A binder for this site on a phosphotyrosine protein phosphatase I domain-containing protein from the Parcubacteria group has to fit glycine-rich loops that mix acidic side chains, aromatic rings and exposed backbone. Polar groups there give up water when covered, so the chemical problem is how to bury surface without leaving them unpartnered. Nothing here has been tested in an assay: the structures and all effects on binding are predictions.

Target sequence: MKILFVCEGNINRSQMASTLFKALVPEAEVLSAGVYADHPGEFLSAVSEGSIAAMKELGFDMSSNIITQLTREMVEAADKVILVGSVPGGSIPEYLKNSVKLETWDVPDPGYGQISIEAARDMILKDVKQLAEKLK

Starting binder, the first reference: QSAFDLELFRLMLRKLREVTRNPERLAQLLRLIERFVRAGSAEERAEARRLFRRFYRELSPEEQEAFNEAYEEYEERRQ

Structure prediction before any mutation:
């Protein structure tokens, strides 16, 4: 099964969600991307220390994760797509918005200061656990 | 998006003023607020939000926490 986690920037929410889901469902192929990725193609450590530190508290090392721009091809290739929460920086592309594979969560974007990164992590862990249980 | 309400911006300015050691931070935030207020289209508003995101990412941890507190206070007032 191929699952794709999406947020706006791909530096916090979708990175944490994909990492946590992969830990719970190691047999899954897990990807993440941003609708408006922050510095696509770069290592996460070059852009974000907050989500890396928050996940290190749980024993995960995200420093070498790659920041990825969402594409139509990624949505088409996935079996399931999760939009982790709001995208204040712009419109959701039609190929994502109209996808029958799409499930939307309600995690605020910590990149705008709406919640702390740690609070977003904890919300995502709860949602990821529920998703992993549902997909068994 | 409630994240760009004028009341929230006022709280952000106050909280940032209390903690920032960078004299440019208040001016930067005021310019971002002006950009949001003057935005006449959905695309201009989205661009203003993306610029805010970049600004926020460059804040110190203490300055970022002040913004989290501003959001919490804003949401409490709407309750």
């Amino acid at each position: 099964m191929k699952i794709l986690f999406v947020c706006e920037g791909n530096i916090n929410r979708s990175q944490m969600a994909s990492t946590l889901f992969k830990a719970l469902v190691p047999e899954a192929e897990v990807l993440s991307a941003g609708v408006y990725a922050d510095h696509p193609g770069e290592f996460l450590s070059a852009v974000s220390e907050g989500s890396i530190a928050a996940m290190k508290e749980l024993g995960f090392d995200m420093s070498s994760n790659i920041i990825t721009q969402l594409t139509r091809e990624m949505v088409e290739a996935a079996d399931k797509v999760i939009l982790v929460g709001s995208v204040p920086g712009g419109s959701i592309p039609e190929y994502l918005k109209n996808s029958v594979k799409l499930e939307t969560w309600d995690v605020p974007d910590p990149g705008y200061g709406q919640i702390s990164i740690e609070a977003a992590r904890d919300m995502i862990l709860k949602d990821v656990k529920q998703l992993a249980e549902k997909l068994k | 998006q409630s994240a760009f309400d004028l009341e929230l911006f006022r709280l952000m300015l106050r909280k940032l003023r209390e903690v920032t050691r960078n004299p440019e931070r208040l001016a930067q935030l005021l310019r971002l607020i002006e950009r949001f207020v003057r935005a006449g289209s959905a695309e201009e508003r989205a661009e203003a939000r993306r610029l805010f995101r970049r600004f926020y990412r460059e804040l110190s941890p203490e300055e970022q926490e002040a913004f989290n507190e501003a959001y919490e206070e804003y949401e409490e007032r709407r309750q």

## Round 1: position 56

Can leucine stand in for tyrosine, as in Y56L? The mutation is predicted to be strongly deleterious. The binder's Tyr56, on helix 3, lies against target Gly111, Tyr112 and Gly113, while the leucine variant cannot be placed reliably. A flat ring probably covers this stretch of exposed backbone better than a short, branched chain.

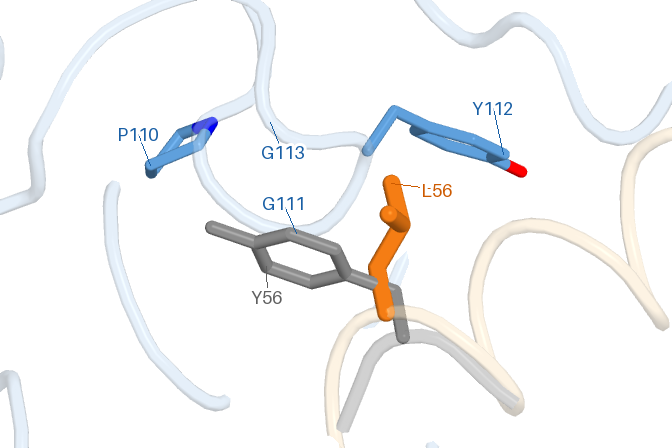
Y56L on the earlier pose near target Gly111, Tyr112 and Gly113, with the old side chain gray, the new one orange and target residues blue. The close-ups each come from a single predicted structure, whose polar contacts are dashed; some don't hold up in repeat predictions, and the text doesn't count them.

## Round 2: position 57

What does the charge reversal R57E do? Predicted affinity is far lower. Binder Arg57, on helix 3, forms a salt bridge with target Asp38 and touches Val47. Glutamate yields no dependable complex, plausibly because it replaces that attraction with repulsion.

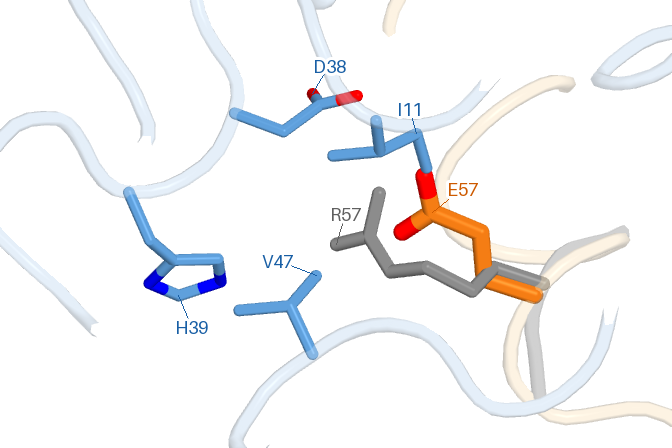
R57E overlaid on the earlier pose, near target Asp38 and Val47.

## Round 3: positions 52 and 56

How does F52Y/Y56R fare? It ranks much lower. Both original rings on binder helix 3 touch target Tyr112, and the variant's placement is uncertain. An added hydroxyl or a charge replacing a ring could disturb this patch, but their effects cannot be separated.

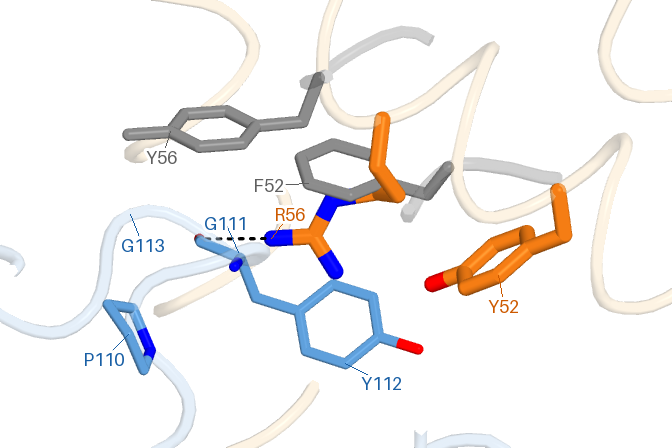
F52Y/Y56R beside target Pro110, Gly111, Tyr112 and Gly113.

## Round 4: position 67

Does the extra hydroxyl of F67Y matter? The calculation strongly disfavors it, finding no trustworthy binding arrangement. Binder Phe67, on helix 4, only grazes target Gly113, so its contacts do not explain so large a loss.

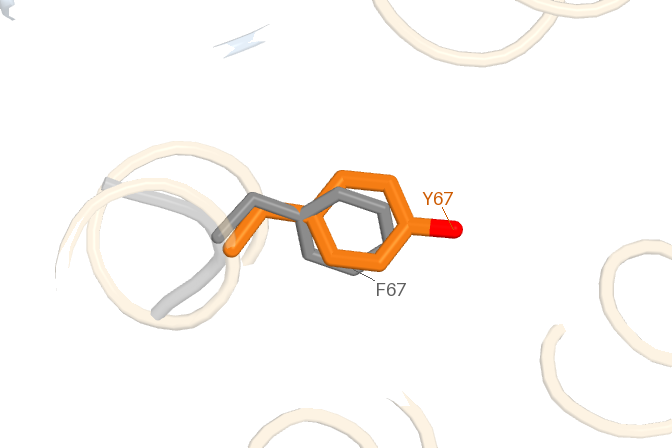
F67Y overlaid on the earlier pose, with no target residue close enough to draw.

## Round 5: position 12

What about M12V in helix 1? It is predicted to impair binding severely. Binder Met12 has no lasting contact with the target, yet the variant cannot be positioned with confidence. Valine is shorter and less suited to helices, so the cause may lie in the binder's own fold.

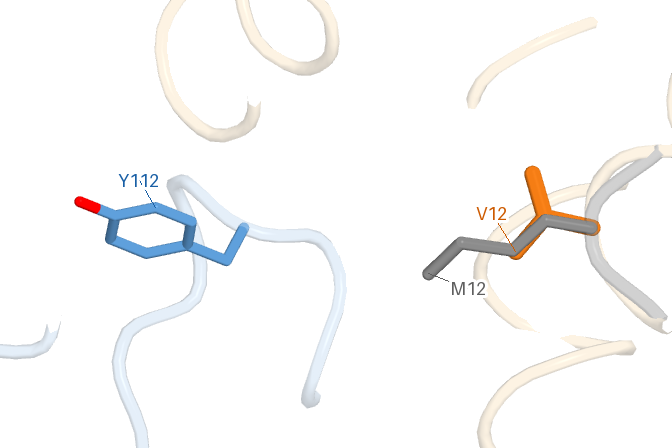
M12V overlaid on the earlier pose, with target Tyr112.

## Round 6: position 71

What follows from trimming a ring with Y71S? Predicted affinity falls sharply. Binder Tyr71 reaches from helix 4 to target Gly113 and Gln114; with serine, no reliable complex emerges. Serine keeps a hydroxyl but presumably lacks the reach and surface to cover this loop.

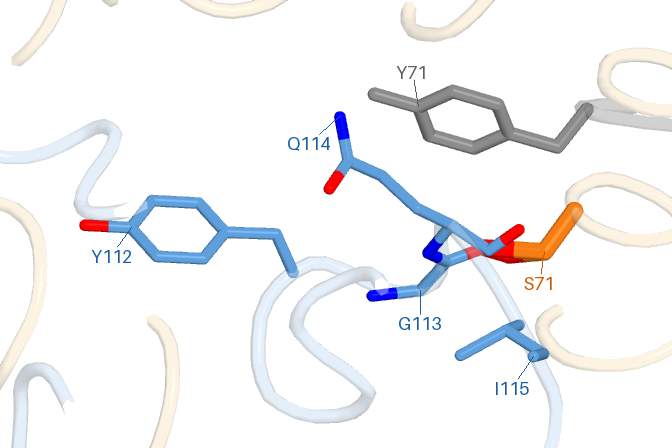
Y71S near target Tyr112, Gly113 and Gln114.

## Round 7: position 57

Can the neutral amide of R57Q serve? This too ranks far lower, with an uncertain placement. Glutamine cannot reproduce the salt bridge from binder Arg57 to target Asp38, which suggests that avoiding repulsion is insufficient and a positive partner matters.

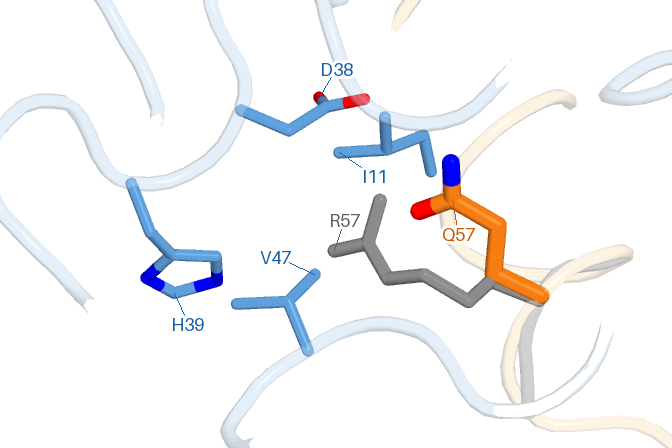
R57Q overlaid on the earlier pose, near target Asp38 and Val47.

## Round 8: position 53

Does R53K, one cation for another, make a difference? It is predicted to improve binding and becomes the reference. Binder Arg53, on helix 3, forms salt bridges with target Asp38 and Asp109 and touches Glu8 and Tyr112. Lysine instead pairs with Glu8 and Asp109 while lying against Gly111 and Tyr112. Its compact charged tip may fit better between those acids. Binder Arg57 keeps Asp38 but loses contact with target Val47.

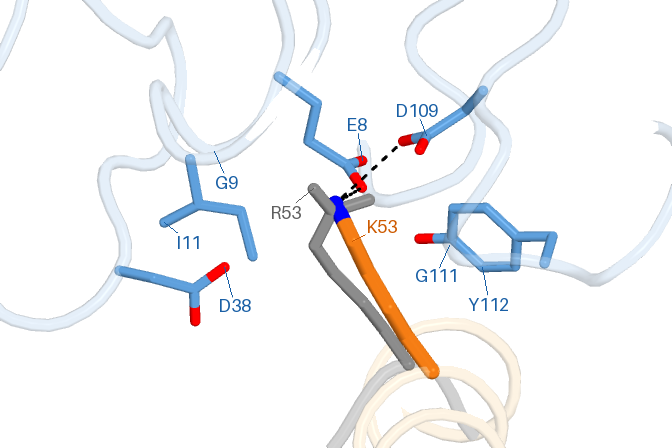
R53K among target Glu8, Asp38, Asp109, Gly111 and Tyr112.

## Round 9: positions 67 and 68

How does helix 4 respond to F67T/N68E? The pair is predicted to be deleterious. Binder Asn68 hydrogen-bonds to the backbone of target Gly113, which glutamate merely brushes, and threonine loses the faint contact of binder Phe67 with the same glycine. The missing hydrogen bond is a plausible cause, though neither mutation is isolated.

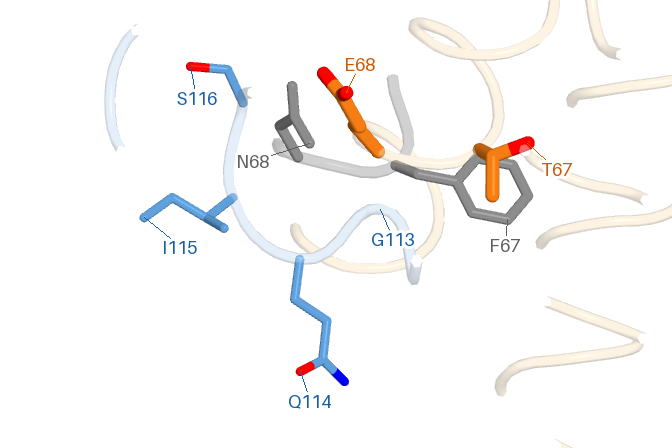
F67T/N68E near target Gly113, Gln114 and Ile115.

## Round 10: positions 2 and 49

What comes of the hydrophobic pair S2I/R49L? Predicted affinity is higher, and both mutations enter the reference. In the binder's opening loop, Ser2 has no steady partner, whereas isoleucine meets target Pro88 and Tyr112. On helix 3, leucine keeps Arg49's contact with Pro88 and adds Tyr112, and binder Ala46 now touches target Gly89. Nonpolar chains probably suit these two rings, but the gain belongs to the pair.

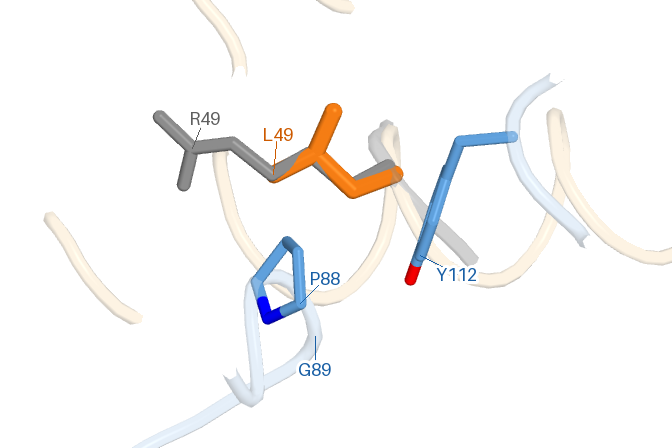
R49L near target Pro88, Gly89 and Tyr112.

## Round 11: position 3

Does the longer side chain of A3M change anything? It is predicted to be neutral, so the reference stands. Neither alanine nor methionine at this binder loop position engages the target consistently.

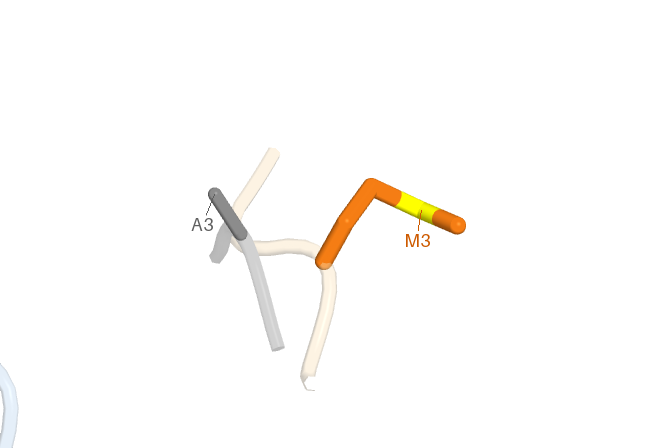
A3M, with no target residue close enough to draw.

## Round 12: position 46

What happens on helix 3 with A46R? The calculation favors it, making it the reference. Binder Ala46 touches only target Gly89; arginine also reaches Tyr36 and hydrogen-bonds to the Gly89 backbone. Length combined with a hydrogen-bond donor seems to suit this edge.

Elsewhere, binder Phe4 and Tyr71 gain contact with target Tyr112, and binder Asn68 adds a backbone-to-backbone hydrogen bond with Gly113. In exchange, binder Leu49 leaves Pro88 and binder Arg50 lets go of Gly89.

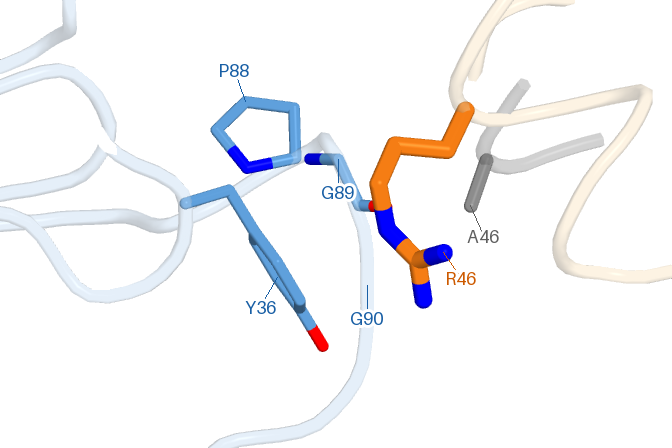
A46R beside target Tyr36, Pro88 and Gly89.

## Round 13: position 45

Can a ring replace arginine, as in R45F? The variant ranks far lower. Binder Arg45, on helix 3, hydrogen-bonds to the backbone of target Pro88, while phenylalanine has no side-chain donor and finds no steady partner. The interface appears to shift: some earlier contacts return, but binder Phe4 loses Tyr112, Arg46 loses Tyr36, and Asn68 loses its backbone-to-backbone bond with Gly113.

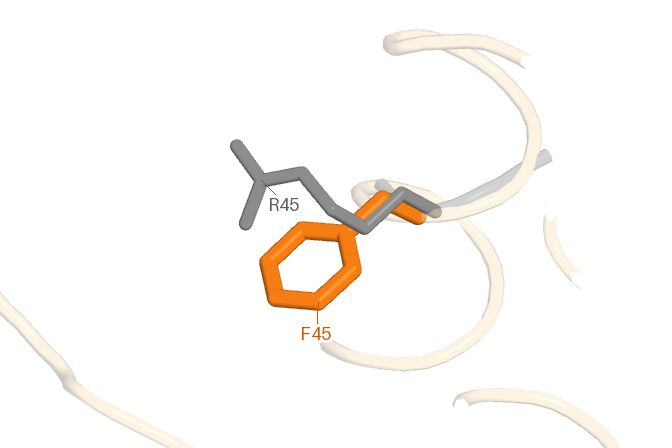
R45F with the old binder laid onto the new pose and no target residue close enough to draw.

## Round 14: position 52

How is the larger ring of F52W received? It is predicted to impair binding greatly. Tryptophan retains binder Phe52's contact with target Tyr112 and even hydrogen-bonds to its backbone. However, binder Tyr71 loses both its contact and its hydrogen bond with Tyr112, and binder Asn68 loses the backbone-to-backbone bond with Gly113. The extra bulk may displace helix 4, outweighing the new bond.

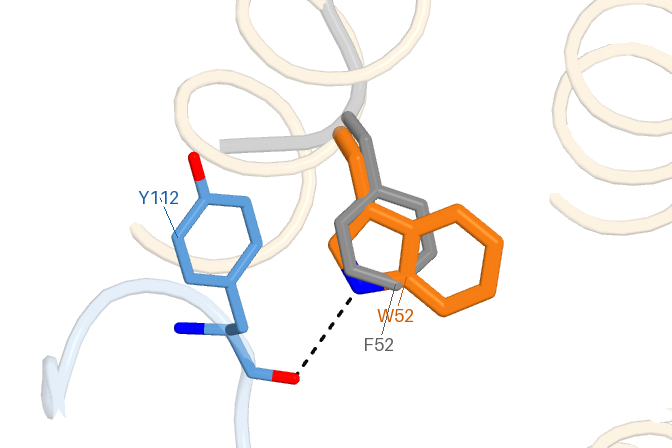
F52W beside target Tyr112.

## Round 15: position 53

What does an aromatic side chain do here, in K53Y? Predicted affinity drops steeply, and no dependable complex is found. Binder Lys53 bridges target Glu8 and Asp109, and a bulky, neutral tyrosine would likely leave both charges uncompensated.

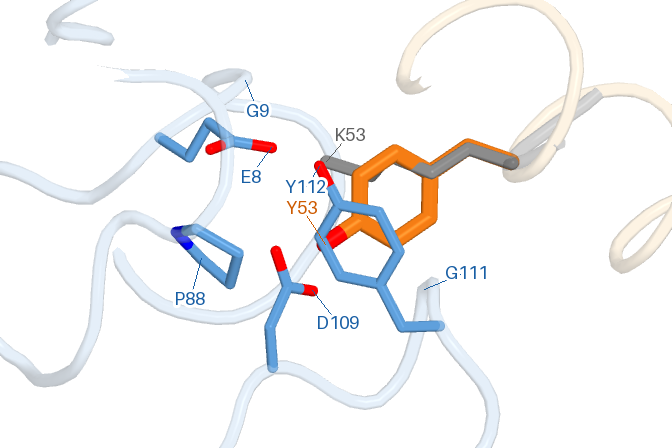
K53Y overlaid on the earlier pose, near target Glu8, Asp109 and Tyr112.

## Round 16: position 46

How does the shorter polar chain of R46N compare? It is disfavored by the calculation. Asparagine touches target Gly89 and Gly90 but lacks binder Arg46's contact with Tyr36 and its hydrogen bond to Gly89. The contacts that binder Phe4, Asn68 and Tyr71 gain in round 12 also disappear. Like alanine, asparagine is probably too short.

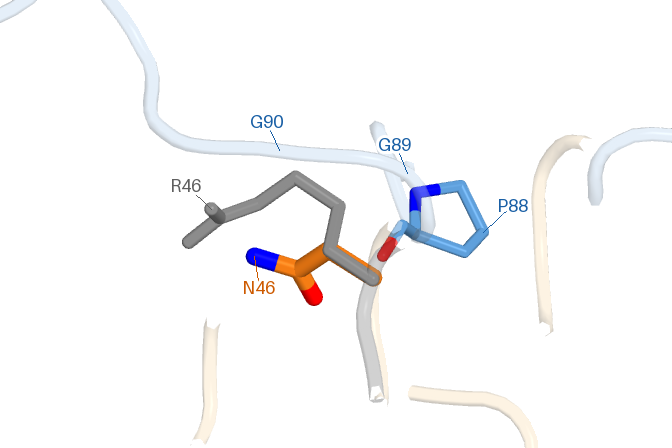
R46N near target Gly89 and Gly90, with the old binder laid onto the new pose.

## Round 17: positions 45 and 52

Where does R45E/F52M rank? Much lower than the reference. Glutamate loses binder Arg45's hydrogen bond to target Pro88, and methionine loses binder Phe52's contact with Tyr112. On helix 4, Asn68 and Tyr71 also give up some of their hold on Gly113 and Tyr112. Either mutation could be responsible.

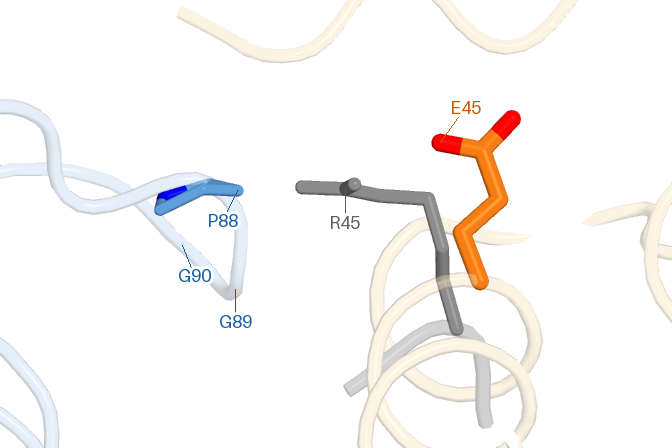
R45E near target Pro88, Gly89 and Gly90.

## Round 18: position 3

Does A3M behave differently against the present reference? Predicted affinity is again about the same, and alanine stays. Binder position 3 still makes no lasting target contact with either side chain.

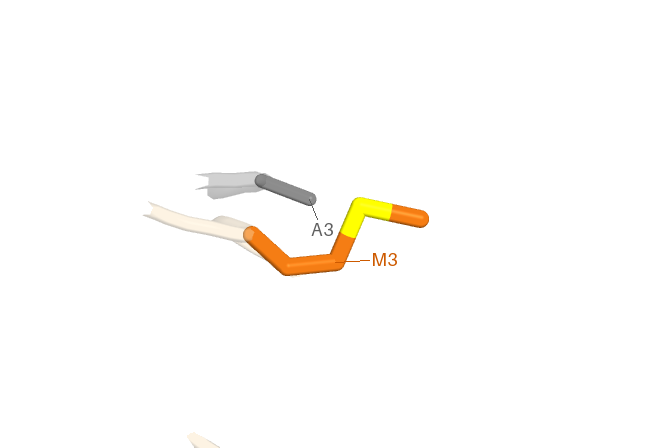
A3M, with no target residue near enough to show.

## Round 19: positions 4 and 57

What do two leucines, F4L/R57L, bring? They are predicted to impair binding. Binder position 4 loses target Tyr112, and position 57 trades its salt bridge with Asp38 for contact with Gly111. Binder Arg54 takes over Asp38 and hydrogen-bonds to target His39. That may explain why the loss is milder than with R57E or R57Q, although the reference also differs and neither leucine is tested alone.

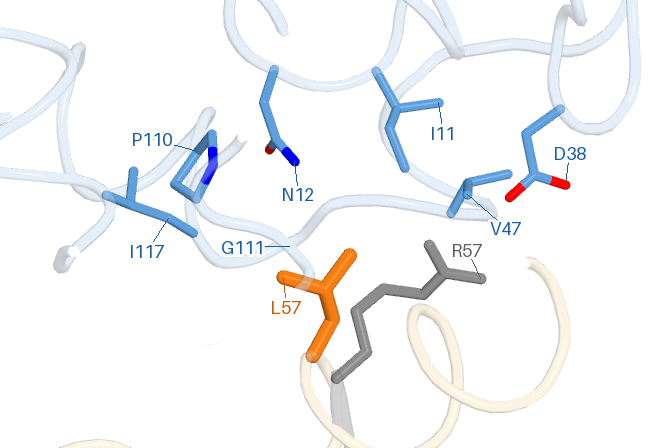
R57L near target Asp38, Val47 and Gly111.

## What the target asks of a binder

The best design is the reference from round 12, carrying S2I/A46R/R49L/R53K. It ranks far higher than the start, and its interface is predicted with confidence.

Final sequence: QIAFDLELFRLMLRKLREVTRNPERLAQLLRLIERFVRAGSAEERREALRLFKRFYRELSPEEQEAFNEAYEEYEERRQ

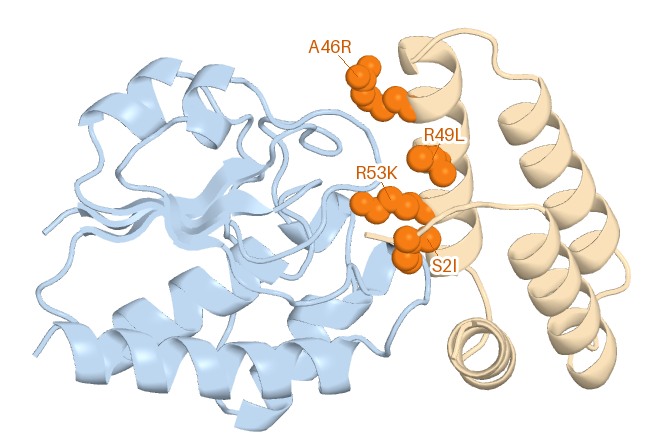
The final complex, with the target pale blue, the binder pale orange and side chains that differ from the start as orange spheres.

The predictions favor positive charges facing the target's acids: binder Lys53 between Glu8 and Asp109, and Arg57 at Asp38. They also favor long hydrogen-bond donors along the target's Pro88–Gly89 backbone, supplied by binder Arg45 and Arg46, the latter reaching Tyr36 as well.

Around target Tyr112 and its neighboring glycines, the calculation prefers a close-fitting cover of binder Phe52, Tyr56 and Tyr71, joined by Phe4 and Leu49, with Asn68 hydrogen-bonding to Gly113. Binder Ile2, favored together with Leu49, ends up against target Gln114.

The predictions argue against removing those positive charges, shrinking the rings at binder positions 56 and 71, or enlarging Phe52. Binder Met12 and Phe67 also appear best left alone despite little direct contact, while methionine at position 3 brings no predicted gain.